A nanobody against an Acidobacteriaceae RimI-like enzyme

An arginine on a helix stood out at this site, offering a binder both a long charged side chain and an accessible backbone. It belonged to our target, a ribosomal protein S18 acetylase RimI-like enzyme from Acidobacteriaceae. Every structure and every statement about binding here came from computation, and nothing was measured.

The target sequence was: MAFTIRPGELGDAAGIALVHVQSWKSTYRGIVPDTYLAALEIESRAEMWKGQLLSGDSLIFVAEDESGVVGFAAAGSLRESVDDYDAELYAIYLLDTRQRQGAGRMLVHALAVGLRARGFKSFLVWVLEQNPSVSFYKSLGGVQVAQKSVEIGGVYLPEIACGWSSIDQLVL

The starting nanobody was: QVQLVETGGGLVQPGGSLRLSCTASGFTFKNNIMTWYRQAPGKQRELVAVIDSKSGYTNYTDSVRGRFTISRDNTKNMVYLQMNSLKPEDTAVYYCNVVGSYSWGQGTQVTVSS

Backbone model:
């Protein structure tokens, strides 16, 4: 099964939203409160992604196949200061059926090249400590550089930041 | 199918200039981020320059900053690399590409000095 990595376009907002909502519900079951997950709706998420695509402030790439958008990733400037870092992966999700086929690495690579064009020099991602994807970030050479507590759905959960001190680690 | 054709390479003396061109097809050129890479014999391919689609942002690897300029012409689906103050260390095959593509053109050979 082949897939294409390309910049997200306005018409992708609904497909991105579908991947986003479905991936949250499958990934965070048992970690994030069920009531929070049940409240996630594709249409409201699509509206949010439309705004992000129109603004152009974030870099957004999609992975697509014959069925449409099956994955996406978004990145830009830090939302919360972390010393010696200047860019952040905001989201990366793939439908469960397309995981472990290299699309995640390809999405990160595309974002890293785009961020480099915009002058960013380093990269990090905040990830719930209990999220299995911590191992994915470490396999790309990410190291833990920070931690914090985040409130989701009324509960506090530990997050770690996996960082790359040079974005050039990701552009090859 | 992504197609990339690099031209403009050649033999030049140290301190000289060359302008590389890349003709691109098979994707929506104006929406995509374009790159130049180079590969010297026995070395890994390295990113040289990158140009964003929407904001006009450019960036360069440190060894070429201030000497090389990437640019694009969205009406002709072309990306360029102006190379000034060339050094022997710039000798390589140069490739353009689009972010997300793992298909490479033939490249264009740049040889600086002797």
């Amino acid at each position: 099964m082949a897939f294409t990595i390309r910049p997200g376009e306005l018409g992708d907002a609904a497909g991105i939203a579908l991947v986003h909502v479905q991936s949250w519900k499958s990934t965070y079951r048992g970690i994030v409160p069920d009531t929070y997950l049940a409240a996630l709706e594709i249409e409201s998420r699509a509206e949010m992604w439309k705004g992000q695509l129109l603004s152009g402030d974030s870099l957004i790439f999609v992975a697509e196949d014959e069925s449409g958008v099956v994955g996406f990733a978004a990145a830009g400037s830090l939302r919360e200061s972390v010393d010696d870092y200047d860019a952040e992966l905001y989201a990366i999700y793939l439908l469960d059926t397309r995981q472990r086929q290299g699309a995640g690495r390809m999405l990160v690579h595309a974002l890293a090249v785009g961020l480099r064009a915009r002058g960013f020099k380093s990269f990090l991602v905040w990830v719930l400590e209990q999220n299995p994807s911590v191992s994915f970030y470490k396999s790309l050479g990410g190291v833990q550089v920070a931690q914090k507590s985040v409130e989701i759905g009324g509960v506090y959960l530990p997050e770690i930041a996996c960082g790359w001190s040079s974005i050039d680690q990701l552009v090859l | 199918q992504v197609q990339l054709v690099e031209t403009g390479g050649g033999l030049v003396q140290p301190g000289g200039s060359l302008r590389l061109s890349c003709t691109a097809s098979g994707f929506t050129f104006k929406n995509n981020i374009m790159t130049w890479y180079r590969q010297a014999p026995g070395k890994q391919r390295e990113l040289v320059a990158v140009i964003d689609s929407k904001s006009g942002y450019t960036n360069y690897t440190d060894s070429v900053r201030g000497r090389f300029t990437i640019s694009r012409d969205n009406t002709k689906n072309m990306v360029y690399l102006q190379m000034n103050s060339l050094k022997p260390e710039d000798t390589a095959v140069y490739y353009c590409n689009v972010v997300g593509s793992y298909s490479w053109g033939q490249g264009t050979q740049v040889t600086v000095s002797s």

Both chains were numbered sequentially, with no antibody scheme. That arginine was the target's R116, whose backbone made a hydrogen bond with the binder's N59. Nearby, the binder's I33 and V99 rested on the target's F61. Each mutant was built from the current lead and compared with it.

1. We began with N32G in CDR1, N59Q in CDR2 and G100S in CDR3, and predicted affinity fell sharply. N32 had rested on the target's P7, N59 had held R116 and A117, and G100 had grazed I5. The mutant had no reliable pose. Glutamine keeps the amide but reaches further, which may have spoiled the hydrogen bond, though no single substitution could be blamed.

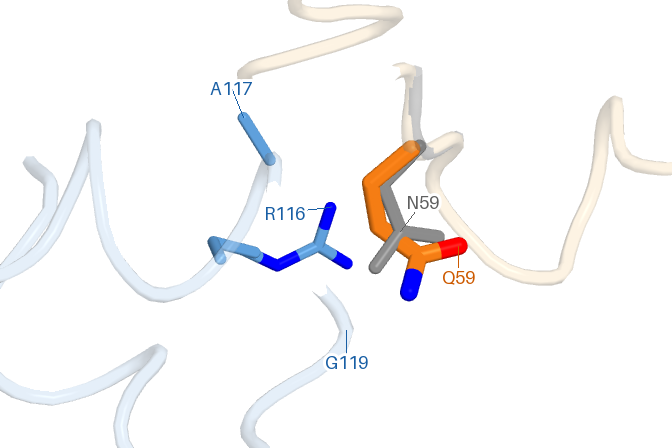
N59Q is overlaid on the earlier pose by the target's R116 and A117, with the old side chain gray, the new one orange and target residues blue. Dashes in these pictures mark polar contacts in a single prediction; the text follows the consensus of the predictions, so the two can differ.

2. With N31S in CDR1 and V50H and Y57R in CDR2, the nanobody was expected to be a much weaker binder. N31 had hydrogen-bonded to the target's E9, V50 had lain against A117, and Y57 against R118. No convincing complex emerged. A polar ring beside alanine and a positive charge beside arginine were both plausible liabilities.

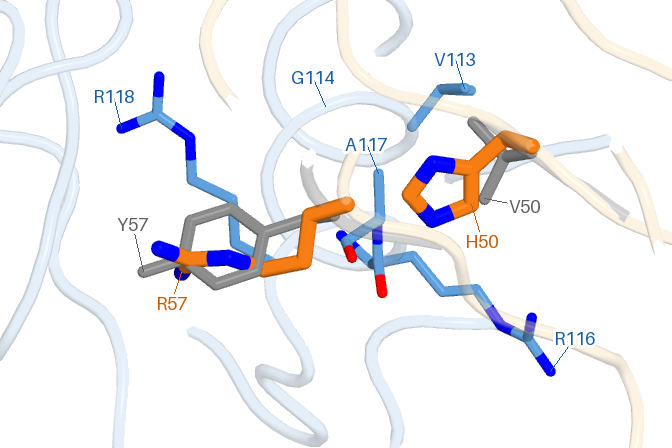
V50H and Y57R are overlaid on the earlier pose near the target's A117 and R118.

3. Next came N32D and T35N in CDR1 with Y57W in CDR2, and predicted affinity dropped steeply. The original residues had met the target's P7, V113 (only lightly) and R118, respectively. Without a dependable pose, we could not separate the effects of added charge, a new amide and a larger ring.

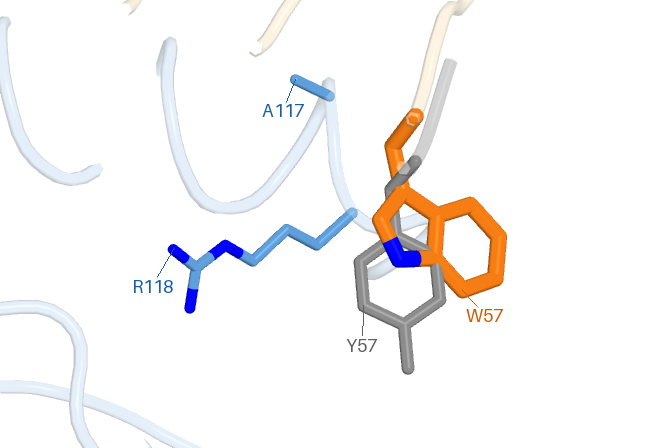
Y57W is shown with the target's A117 and R118.

4. Y102P, in CDR3, raised predicted affinity. Tyrosine had packed against the target's M106, whereas proline only brushed it, so the contacts did not explain the gain. Proline restricts the backbone and may have steadied the loop. This mutant became the current lead.

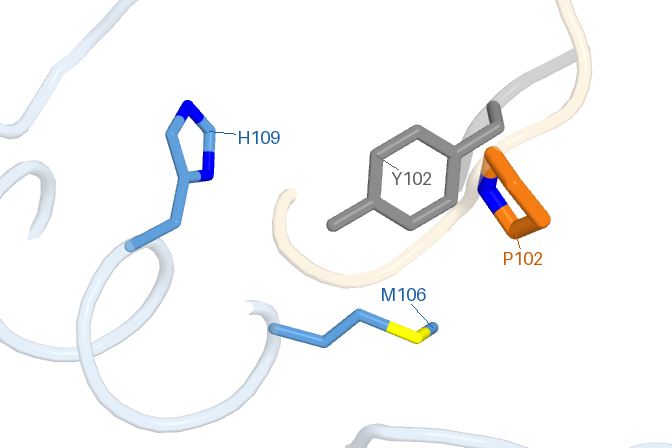
Y102P is shown with the target's M106 and H109.

5. Combining D52N, K54Q and N59L in CDR2 gave what was expected to be a far weaker binder. In the current lead, D52 formed a salt bridge with the target's R118, K54 sat near that same positive charge, and N59 hydrogen-bonded to both the backbone and side chain of R116. The mutant found no trustworthy pose. Any relief from removing the lysine's charge was probably outweighed by losing the acid, the amide at position 59, or both.

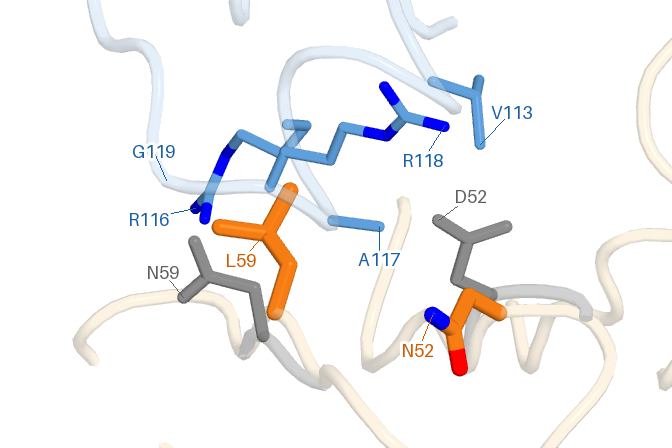
D52N and N59L are overlaid on the earlier pose near the target's R116, A117 and R118.

6. Predicted affinity fell with Y57D alone, in CDR2. The tyrosine ring had lain against the target's R118, while the short aspartate merely grazed A117. An acid near an arginine might have seemed attractive, but no salt bridge from it appeared to replace the packing.

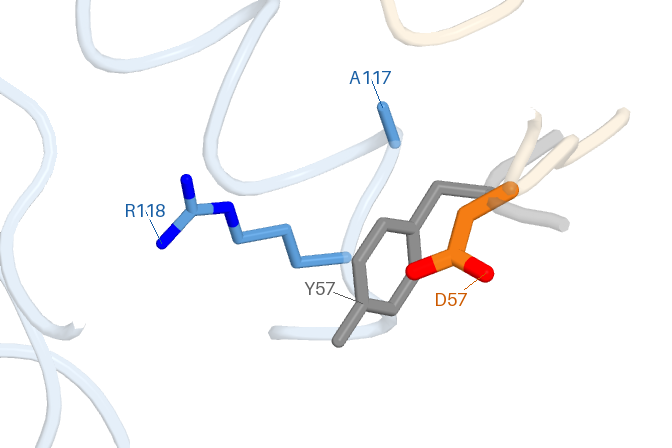
Y57D is shown with the target's A117 and R118.

7. For I33F, in CDR1, the model predicted a large fall in affinity. Isoleucine had packed against the target's F61, and with phenylalanine no reliable pose was found. The greasy character was preserved, so perhaps the larger ring was hard to accommodate with the rest of this binder unchanged.

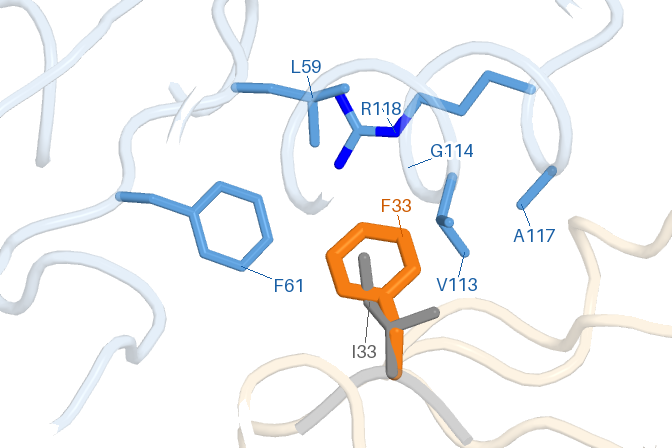
I33F is shown with the target's L59, F61, G114 and A117.

8. The CDR2 charge reversal D52K was expected to make a much weaker binder. Aspartate had paired with the target's R118, and the lysine mutant could not be placed with confidence. Turning an attraction into a repulsion was the likely cause.

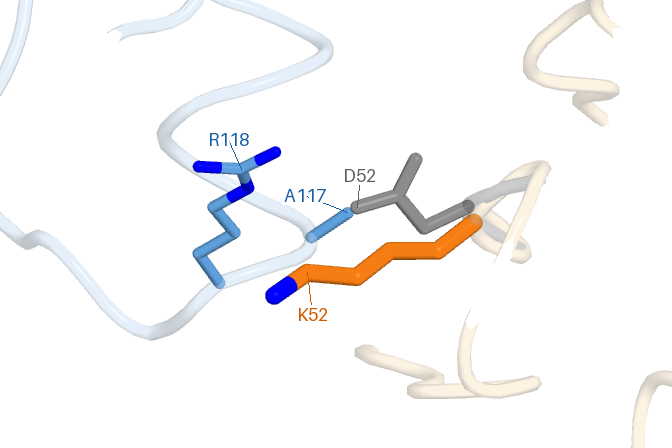
D52K is overlaid on the earlier pose by the target's A117 and R118.

9. G100D, in CDR3, sent predicted affinity far down. Glycine had lightly touched the target's I5 and M106, and aspartate left no credible pose. Those nonpolar neighbours offered a charge little help, and the loop may also have needed glycine's small size or flexibility.

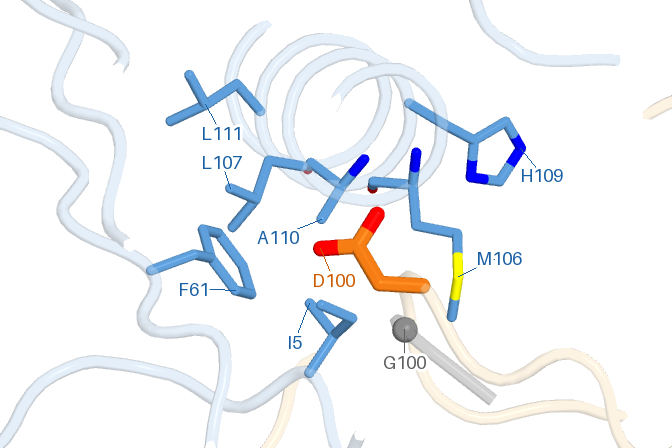
G100D is overlaid on the earlier pose near the target's I5, M106 and A110.

10. At the same position, G100F was also expected to be a far weaker binder. A hydrophobic ring might have suited the target's I5 and M106, yet the complex again became uncertain. Since both an acid and an aromatic fared badly, limited room or backbone geometry seemed a better explanation than polarity.

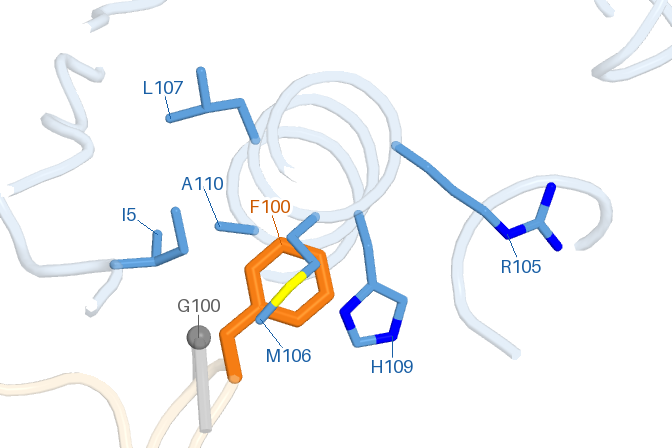
G100F is shown with the target's I5, M106 and A110.

11. Y57R on its own, in CDR2, lowered predicted affinity greatly. Arginine still packed against the target's R118, as tyrosine had, but brought like charges together. Elsewhere, the binder's N31 lost its hydrogen bond to E9, and its I33 came away from F61. Repulsion may therefore have shifted the binder enough to disturb CDR1.

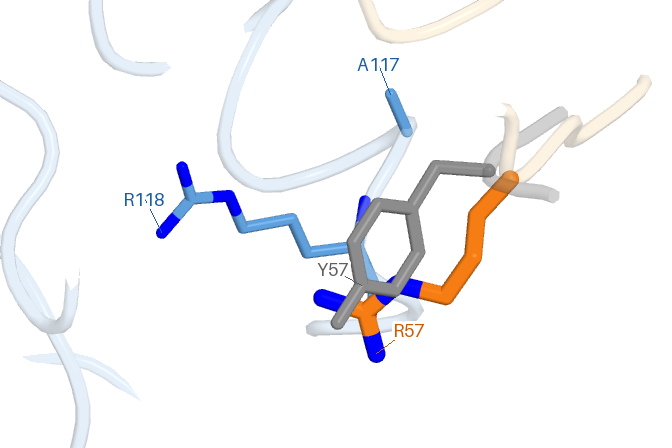
Y57R is shown with the target's A117 and R118.

12. When I33F in CDR1 was combined with K54R and Y57D in CDR2, predicted affinity rose. Where isoleucine had met the target's F61, phenylalanine now lay across L59, F61, G114 and A117. The binder's R54 made no lasting contact, ending the close approach of like charges between K54 and R118, while D57 gave up tyrosine's packing and only brushed A117. The binder's V50 traded V113 for R116, and the N31–E9 hydrogen bond and D52–R118 salt bridge both disappeared. I33F and Y57D had each lowered predicted affinity alone, and K54R was never tested alone, so the credit belonged to the combination. Perhaps the CDR2 substitutions let the binder settle so that the ring fitted. All three were carried forward in the current lead.

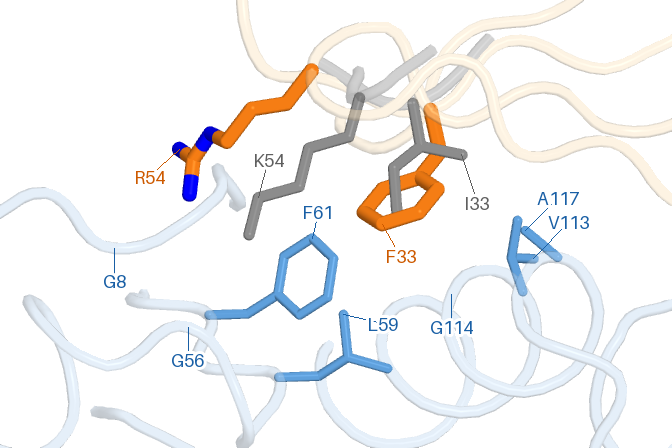
I33F and K54R are shown with target residues including L59, F61, G114 and A117.

13. N59F, in CDR2, was expected to yield a much weaker binder. Asparagine had hydrogen-bonded to the target's R116 and packed on A117. Phenylalanine cannot make those side-chain hydrogen bonds, and the nanobody moved to a different pose, with the ring against the target's A14, I42 and E43. This suggested that the amide had helped fix the binder at its site.

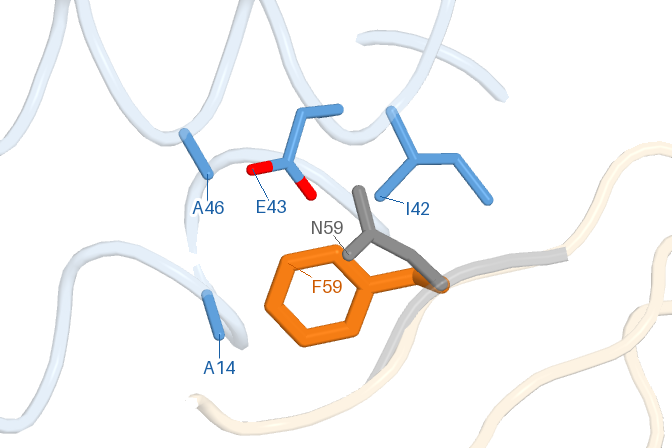
N59F is shown by the target's A14, I42 and E43, with the earlier binder overlaid on the mutant's pose.

14. Predicted affinity fell a long way with N32S, in CDR1. Asparagine had rested on the target's P7, whereas the shorter serine kept no steady contact. The binder's V50 moved from R116 back to V113, its N59 gained packing on R116, and the D52–R118 salt bridge returned. Those gains apparently did not compensate, suggesting that reaching P7 helped seat the binder.

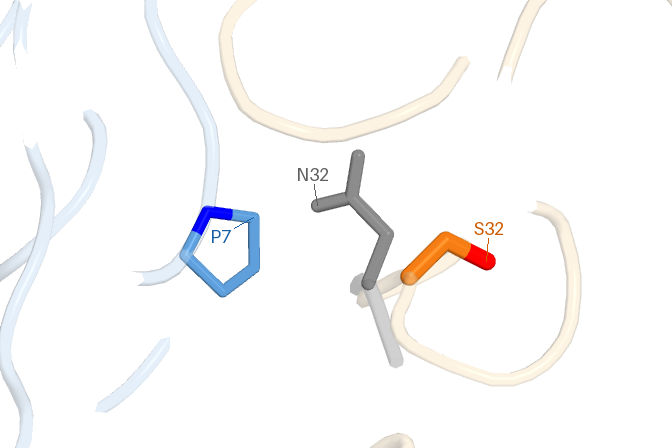
N32S is shown with the target's P7.

15. F33Y in CDR1, D57N in CDR2 and V99T in CDR3 together made for a far weaker expected binder. F33 had covered the patch around the target's F61, D57 had grazed A117, and V99 had packed on F61, A110 and V113. No reliable pose remained. Tyrosine and threonine each brought a hydroxyl to a nonpolar surface, a plausible cost, although none of the substitutions was tested separately.

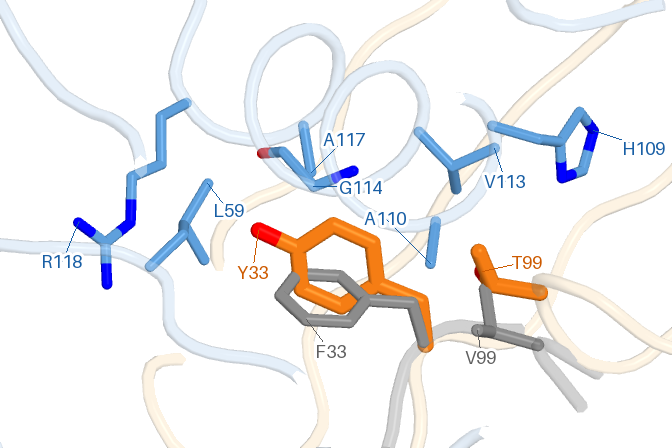
F33Y and V99T are overlaid on the earlier pose near the target's L59, A110, V113 and A117.

The best design was mutant 12, carrying I33F, K54R, Y57D and Y102P. It was expected to be a far stronger binder than the starting nanobody, though its modelled interface was only moderately confident.

Its sequence was: QVQLVETGGGLVQPGGSLRLSCTASGFTFKNNFMTWYRQAPGKQRELVAVIDSRSGDTNYTDSVRGRFTISRDNTKNMVYLQMNSLKPEDTAVYYCNVVGSPSWGQGTQVTVSS

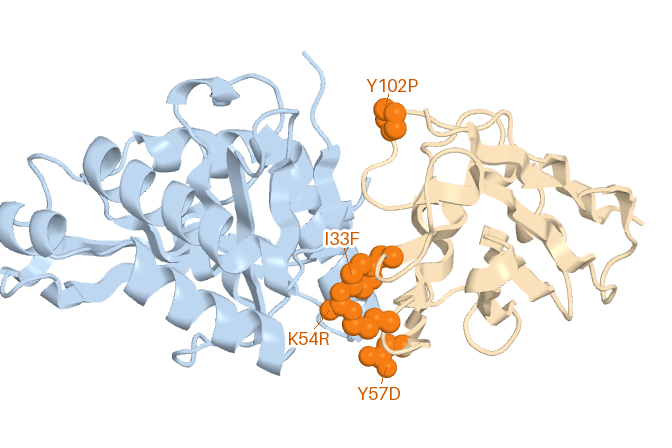
The whole final complex is shown with the target pale blue, the binder pale orange and the side chains that differ from the start as orange spheres.

So what did this target want? The predictions favored nonpolar cover over its L59, F61, A110, V113, G114 and A117, supplied by the binder's F33, V50 and V99, with F33 helping only alongside K54R and Y57D. They favored asparagine at binder position 59 to hydrogen-bond with R116, supported by the backbone of the binder's Y60, and asparagine at 32 to reach the target's P7. The framework contributed too, with Y37 hydrogen-bonding to the backbone of the target's V171 and L47 packing against that residue. In CDR3, the preference was for glycine at 100 and proline at 102. The things to avoid were positive charges at binder positions 52 and 57, facing the target's R118, larger residues at 100 and, less certainly, hydroxyls on the nonpolar patch. The salt bridge to R118 was dispensable in the best design, where broader packing and the hydrogen bonds to R116 appeared to carry the interface.